Editing a nanobody against an Arthrobacter HPt domain-containing protein

Target, the HPt domain-containing protein: MTVTMLPLVCTATLHSLEESLDGEQALCRSFVCRYVDMWPQRFNRICDAVTTGQKDDAMDAALSLRSSSMMVGAARLGELATDLIRSLEGGCPGAAAKTLPALQLCGNQTAYHLKTSYVNAA

Starting nanobody: QVQLQESGGGLVQAGGSLRLSCAASGRTFSIVLMGWFRKAPGKEREFVAAIDTSGDSIYYADSVKGRFAFSRDNAKNTVYLQMNSLKPEDTAVYYCVALKMRPGSGYYYTFELYWGQGTQVTVSS

Predicted starting complex, target first:
């Protein structure tokens, strides 16, 4: 299955998060809003670490992105973070850097979608 | 099963400080968030503060921003809430919570929230 077949956001996961927080919709919205607001900084950290060869920092940033993406239902970005992790583990020079344009595009789309469809749609 | 043990509550004068701690034990490997809720008499339970386990994001309720500071010790599965400039309206039972993420079908995830037994914080005027 290619990453482009995944939805940007799995709404069932978001619904499950709301339910598990005992109906605290404002808290769930705060989590998603923070996720959206942090995206530029997360990408910059990943990009800087990958392009300067800081593998451990790149791995930490990628694992953090994957985990937070899973929590808010950002399925496509989470899978791209998984691909980045695999590229970093593979050790091939330049492989991780090649994933960055797709990661940036998907992250921008995901952040915009969550902001317009969930955070602002209250 | 996740077990949460709070400590650090007590009686303090207005303007004073307390530090709450919460240790998680049991099957903790998939906890994605730890935090605090509080329940005051006659009020609904309210969110206070939380941190995701990646350490990237800390969340505060507006009523406590600037006064409370949240931190985590990843090695011990322990979180701390430093409460400064306490007010009588901060009087409540404070509950530690942990949010566990469970895999569902495909790219779908579900969550379960675990609650501690609570620790009383009383702020006198």
């Amino acid at each position: 299955m290619t990453v482009t077949m995944l939805p940007l956001v799995c709404t069932a996961t978001l619904h499950s998060l709301e339910e598990s927080l005992d109906g605290e919709q404002a808290l769930c919205r705060s989590f998603v809003c923070r996720y959206v607001d942090m995206w530029p900084q997360r990408f910059n950290r990943i990009c800087d670490a990958v392009t300067t060869g800081q593998k451990d920092d790149a791995m930490d940033a990628a694992l953090s992105l994957r985990s937070s993406s899973m929590m808010v239902g950002a399925a496509r970005l989470g899978e791209l973070a998984t691909d980045l992790i695999r590229s970093l583990e593979g050790g091939c020079p330049g492989a991780a850097a090649k994933t960055l344009p797709a990661l940036q595009l998907c992250g921008n789309q995901t952040a915009y979608h969550l902001k317009t469809s969930y955070v602002n749609a209250a | 099963q996740v077990q949460l043990q709070e400590s650090g509550g007590g009686l303090v004068q207005a303007g004073g400080s307390l530090r709450l701690s919460c240790a998680a034990s049991g099957r903790t490997f998939s906890i994605v968030l730890m935090g605090w809720f509080r329940k005051a008499p006659g009020k609904e339970r309210e969110f206070v503060a939380a941190i995701d386990t990646s350490g990237d994001s800390i969340y505060y309720a507006d009523s406590v921003k600037g006064r409370f500071a949240f931190s985590r010790d990843n090695a011990k599965n322990t979180v701390y809430l430093q409460m400064n400039s306490l007010k009588p309206e901060d009087t409540a039972v404070y509950y530690c919570v942990a949010l566990k993420m469970r895999p569902g079908s495909g790219y779908y995830y579900t969550f379960e929230l675990y609650w501690g037994q609570g620790t009383q914080v009383t702020v006198s005027s």

The site is mostly helical. The binder's CDR3 lies along the target from Leu6 to Leu21 and reaches target Met70, Met71 and Ala75. CDR1 meets target Phe31 and Met71, while CDR2 sits by target Arg34, Arg42 and Ser64. The framework takes part too, with binder Arg45 forming a salt bridge to Asp22 in a target loop.

Every structure and binding effect described here is a computational prediction, not a measurement. Residues are numbered sequentially along each chain, without an antibody scheme. Each round edits the baseline, the best binder so far.

1. With T53L, Y108H and L113M, predicted binding improves over the starting design. In CDR3, His108 keeps the tyrosine's packing against target Cys10, Ala12 and Thr13, and Met113 stays on target Leu21. Binder position 53 has no stable contact either way. The new contacts come from the framework, where Phe37 reaches target Asp22 and Phe47 adds packing and a backbone hydrogen bond to target Glu24. No single edit can be credited, and all three enter the baseline.

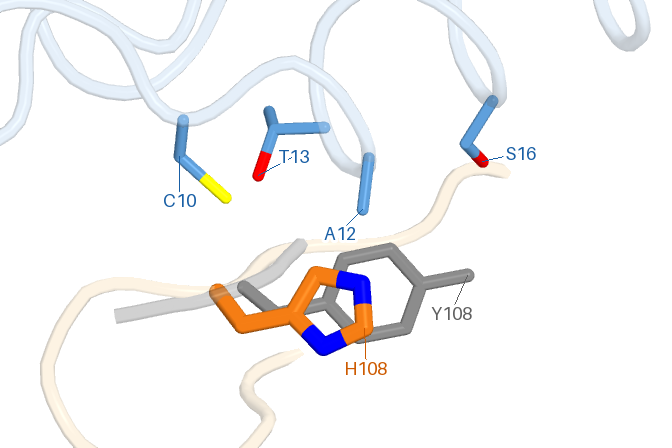
The Y108H edit, with the old side chain in gray, the new one in orange, and target Cys10, Ala12, Thr13 and Ser16 in blue. In every panel, a dashed line is a polar contact in that particular model; the description keeps to bonds found in a majority of the models.

2. What Y107R and F111I do to modelled binding is weaken it severely. In the baseline, Tyr107 rests on target Leu6, Pro7, Cys10 and Ala75, and binder Phe111 on target Thr13, Ser16, Leu17 and Met71. The variant cannot be placed reliably. Removing two rings from largely nonpolar patches is a plausible cause, and both edits are dropped.

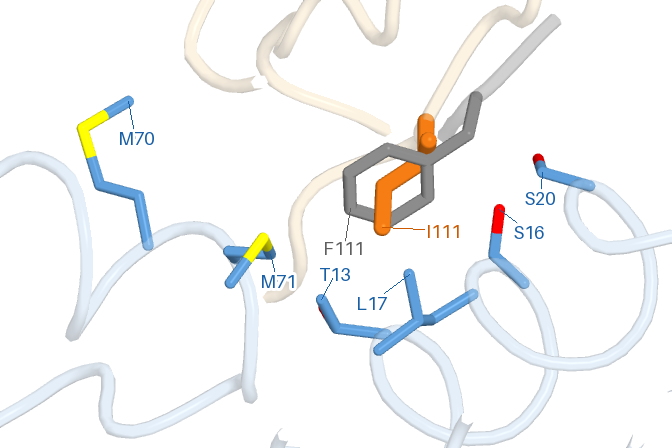
The F111I edit, with target Thr13, Ser16, Leu17 and Met71.

3. The binder with G55A should bind more avidly than the baseline. Gly55 in CDR2 only grazes target Met38, Arg42 and Ser64, whereas alanine settles against that methionine, and binder Ser54 gains a hydrogen bond to target Ser68. The methyl probably fills a small gap and may also steady the loop. G55A is carried forward.

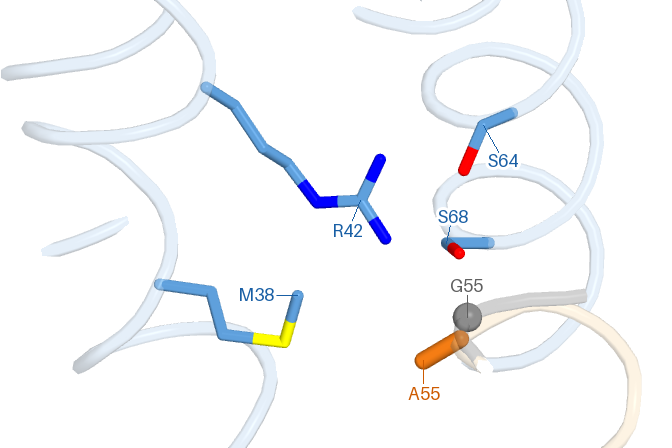
The G55A edit, with target Met38, Arg42, Ser64 and Ser68.

4. The H108N variant is predicted to bind about as well as the baseline. The ring's packing against target Cys10, Ala12 and Thr13 gives way to a hydrogen bond with that threonine, apparently an even trade. The binder keeps His108.

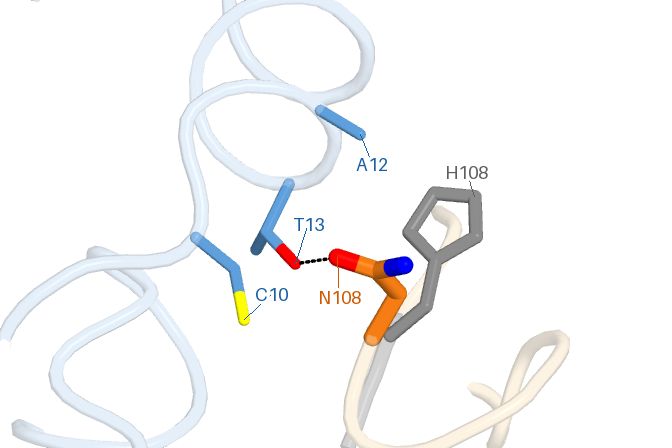
The H108N edit, with target Cys10, Ala12 and Thr13.

5. Under S54N, computed affinity holds steady. Both side chains lie against target Ser67 and Ser68. Asparagine hydrogen-bonds to the former instead of the latter, and the backbone bonds to target Ser64 and Ser68 disappear. The rearrangement seems to bring no net benefit, so Ser54 stays in the baseline.

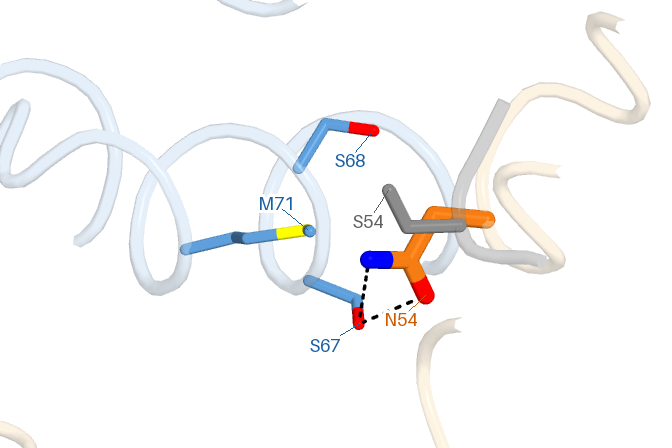
The S54N edit, with target Ser67, Ser68 and Met71.

6. The predicted affinity of the variant with V32I and L99Y comes out far behind the baseline. Binder Val32 originally touches target Met71, and binder Leu99 touches target Ser20. Both replacements are larger, so crowding is possible, but there is no trustworthy model of the new complex to show it. Neither is kept.

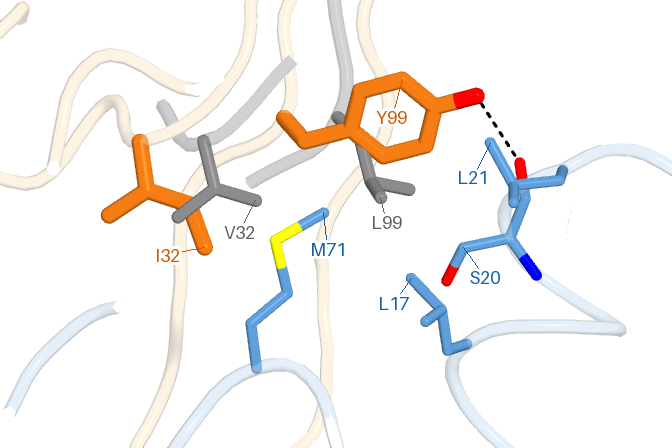
The L99Y and V32I edits, with target Leu17, Ser20, Leu21 and Met71.

7. With H108D and Y109R, modelled binding deteriorates. Binder Asp108 hardly reaches target Cys10, Ala12 and Thr13, which histidine covers. Binder Arg109 preserves the backbone hydrogen bond to target Thr13 but loses the tyrosine's contact with target Met70. These charged side chains seem to replace the rings' packing poorly, and the baseline stands.

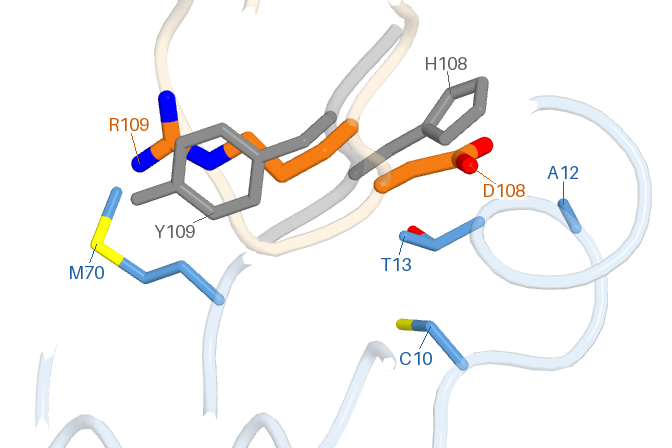
The Y109R and H108D edits, with target Cys10, Ala12, Thr13 and Met70.

8. The expected effect of S54D, Y59H and F111Y is to weaken binding greatly. Three binder contacts change at once: Ser54 with target Ser67 and Ser68, Tyr59 with target Leu27, Ser30, Phe31 and Arg34, and Phe111 with the patch around target Leu17. No dependable binding mode emerges, so the loss cannot be apportioned. All three edits are discarded.

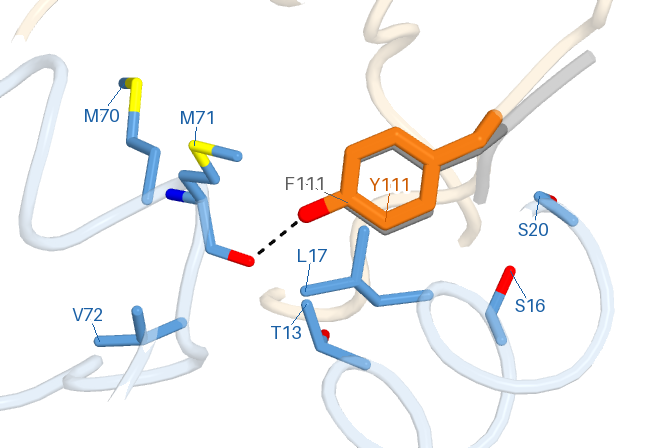
The F111Y edit, with target Thr13, Ser16, Leu17, Met71 and Val72.

9. The binder with L33H is predicted to bind far less avidly than the baseline. Leu33 in CDR1 lies against target Phe31, and histidine keeps that contact while adding target Met71. However, the framework contacts gained in round 1 with target Asp22 and Glu24 are lost. A polar ring probably sits badly between these hydrophobic side chains and may shift the binder. Leucine is retained.

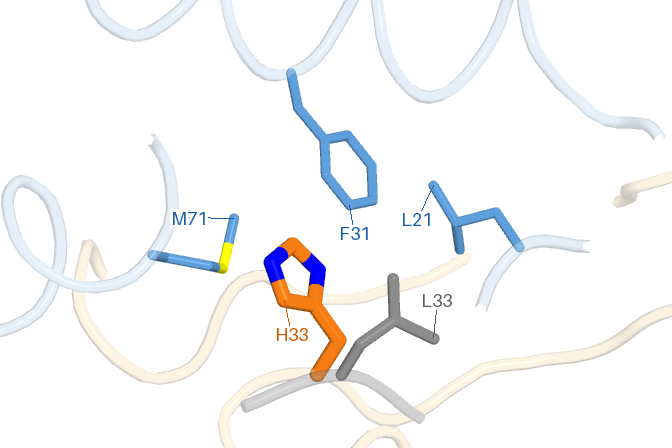
The L33H edit, with target Leu21, Phe31 and Met71.

10. The variant with S54A and G104V is expected to bind more avidly than the baseline. Binder Ala54 gives up the hydrogen bonds to target Ser68, yet still fits against target Ser67 and Ser68 and keeps its backbone bond to target Ser64. Position 104 in CDR3 has no lasting contact before or after. The serine hydroxyl looks dispensable, but the contacts do not explain the gain. Both edits join the baseline.

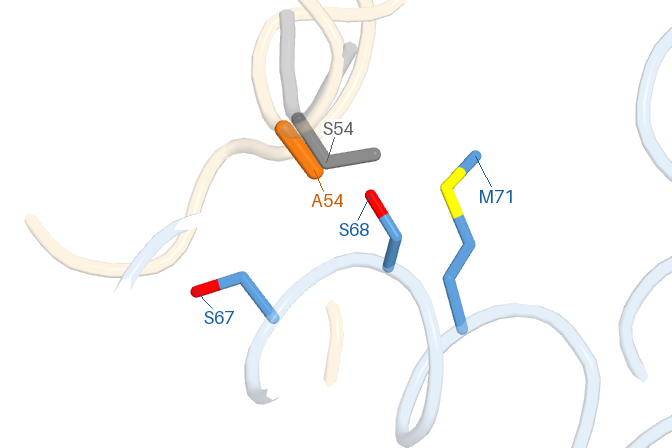
The S54A edit, with target Ser67, Ser68 and Met71.

11. Under F29S, H108Y and T110K, predicted affinity is essentially unchanged. Binder position 29 makes no stable contact in either form, and Tyr108 covers the same target residues as histidine. Binder Thr110 hydrogen-bonds to target Ser16, which lysine merely brushes. Either that bond matters little or the edits offset one another. None is adopted.

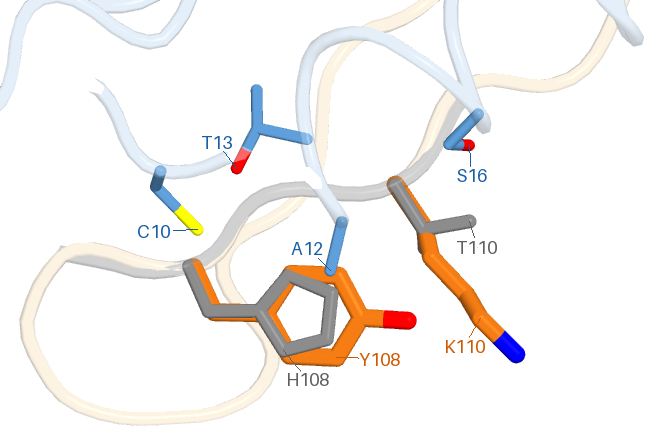
The H108Y and T110K edits, with target Cys10, Ala12, Thr13 and Ser16.

12. With Y59Q and F111W, computed affinity comes out far behind the baseline. Glutamine removes the ring that spans the target helix from Leu27 to Arg34, and tryptophan needs more room than phenylalanine beside target Leu17 and Met71. Either could do harm, though the variant's placement is too uncertain to tell. Both are dropped.

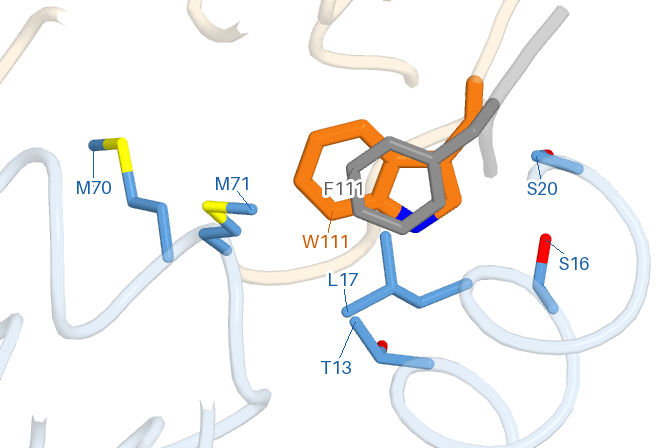
The F111W edit, with target Thr13, Ser16, Leu17 and Met71.

13. With A54L and Y107F, predicted binding deteriorates sharply. Binder Phe107 keeps all the tyrosine's packing partners. Binder Leu54 loses the backbone bond to target Ser64 and trades target Ser68 for Met71, while binder Leu99 picks up target Ser20. This suggests that leucine displaces CDR2, although a cost from losing the tyrosine hydroxyl cannot be excluded. The baseline is unchanged.

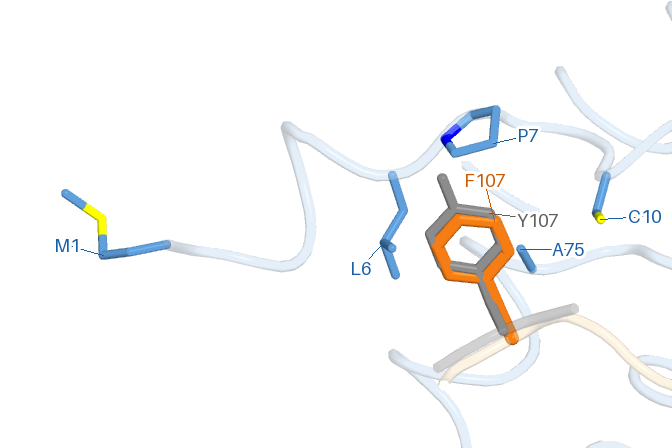
The Y107F edit, with target Met1, Leu6, Pro7, Cys10 and Ala75.

14. What Y107L and F111N do to computed binding is weaken it greatly. Binder Leu107 holds only target Leu6 out of the tyrosine's patch. Binder Asn111 makes backbone bonds to target Ser16 and Ser20 but none of phenylalanine's packing, and binder His108 slips off target Ala12 and Thr13. A new contact between binder Met113 and target Ser20 apparently cannot compensate for so much lost surface. Neither edit is kept.

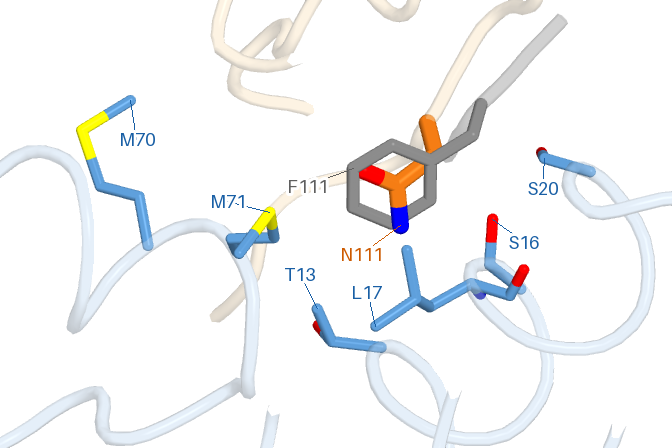
The F111N edit, with target Thr13, Ser16, Leu17, Ser20 and Met71.

15. The binder with A54E, L99N and Y109A is expected to bind far less avidly than the baseline. Its Glu54 exchanges alanine's packing and backbone bond for a hydrogen bond to target Ser67, and its Asn99 bonds to target Ser20. Binder Ala109 still contacts target Thr13 and Met70. A few contacts appear elsewhere, but binder Tyr59 leaves target Arg34 and binder Tyr107 leaves target Pro7. The new polar groups may cost more to desolvate than their bonds repay. All three edits are dropped.

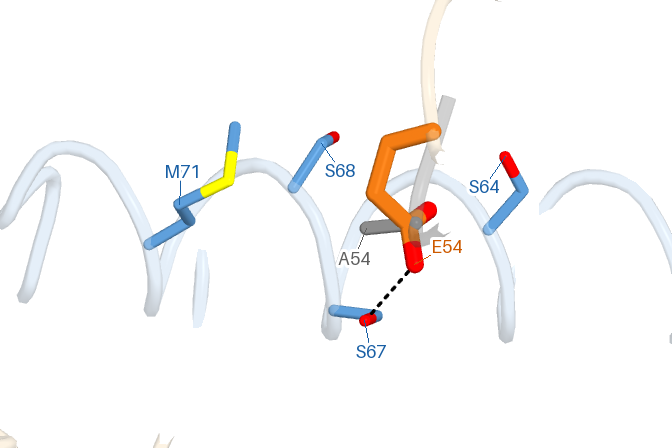
The A54E edit, with target Ser64, Ser67, Ser68 and Met71.

16. The variant with V32S and F111Y is predicted to bind much less avidly than the baseline. Binder Ser32 all but loses valine's contact with target Met71. Binder Tyr111 stays on target Thr13, Ser16 and Leu17, but hydrogen-bonds to the backbone of target Met71 instead of packing against it. Some framework contacts with target Asp22 and Glu24 also go. Both edits bring a hydroxyl to a methionine that probably prefers nonpolar neighbours, and neither is retained.

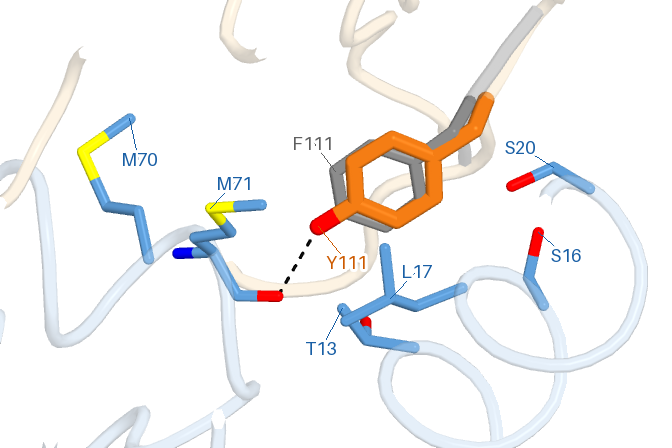
The F111Y edit, with target Thr13, Ser16, Leu17 and Met71.

17. Under L99V, modelled affinity goes down. Binder Leu99 lightly touches target Leu17, Ser20, Leu21 and Met71, while valine skims only target Ser20 and Leu21. The longer side chain seems to fill useful space despite its loose contacts, so leucine stays.

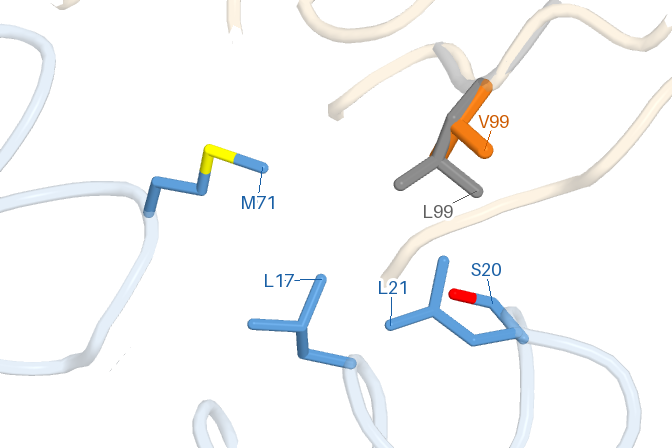
The L99V edit, with target Leu17, Ser20, Leu21 and Met71.

18. The predicted affinity of the V32S variant comes out behind the baseline. Serine again scarcely reaches target Met71, which supports a role for valine's hydrophobic contact. The loss is smaller than in round 16, suggesting that F111Y adds its own penalty there. The binder keeps Val32.

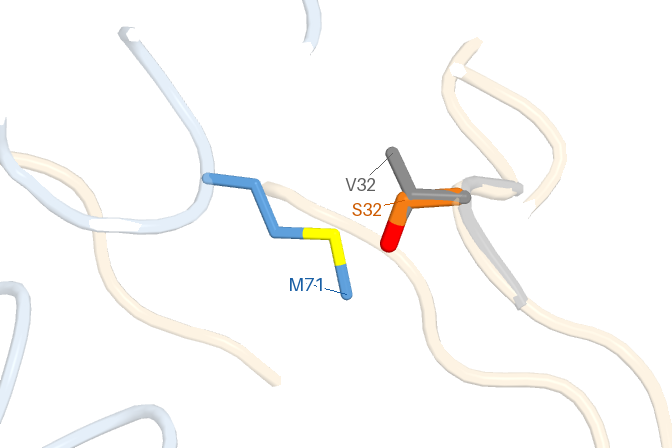
The V32S edit, with target Met71.

The best design is the baseline from round 10, carrying T53L, S54A, G55A, G104V, Y108H and L113M. It is predicted to bind far better than the starting nanobody, and its interface is modelled with confidence.

Final nanobody: QVQLQESGGGLVQAGGSLRLSCAASGRTFSIVLMGWFRKAPGKEREFVAAIDLAADSIYYADSVKGRFAFSRDNAKNTVYLQMNSLKPEDTAVYYCVALKMRPVSGYHYTFEMYWGQGTQVTVSS

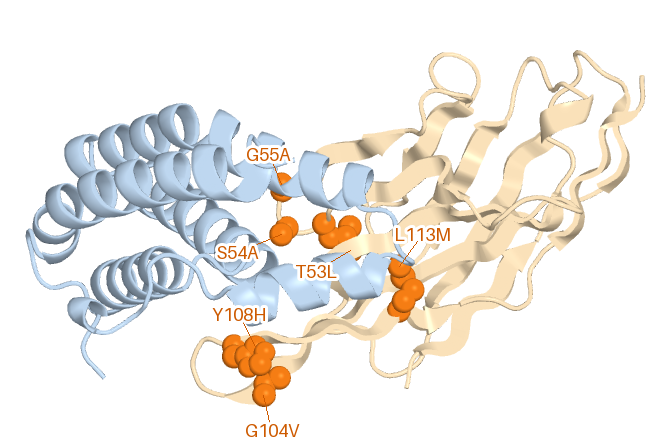
The whole final complex, with the target in pale blue, the binder in pale orange, and side chains that differ from the start as orange spheres.

For this target, the predictions favor a binder whose aromatic side chains cover the broad patches: Phe111 against target Leu17 and Met71, Tyr107 against target Leu6, Pro7, Cys10 and Ala75, and Tyr59 along the helix bearing target Phe31. Every variant that alters one of these fares far worse, though always alongside other edits. The single edits argue more directly for aliphatic residues near target Met71, Phe31 and Leu21. Keep binder Val32, Leu33 and Leu99, avoiding polar replacements at the first two and a shorter chain at the third.

In CDR2 the predictions favor small side chains: alanine at 55 against target Met38, and alanine at 54 against target Ser67 and Ser68. Serine and asparagine are also accommodated at 54, whereas leucine, aspartate and glutamate appear only in combinations that fare much worse. Binder position 108 is more permissive, accepting histidine, tyrosine or asparagine, but charging it together with 109 is disfavored. Preserve the framework's contacts with target Asp22 and Glu24, and avoid giving up hydrophobic packing around target Leu17 and Met71 for an extra hydrogen bond.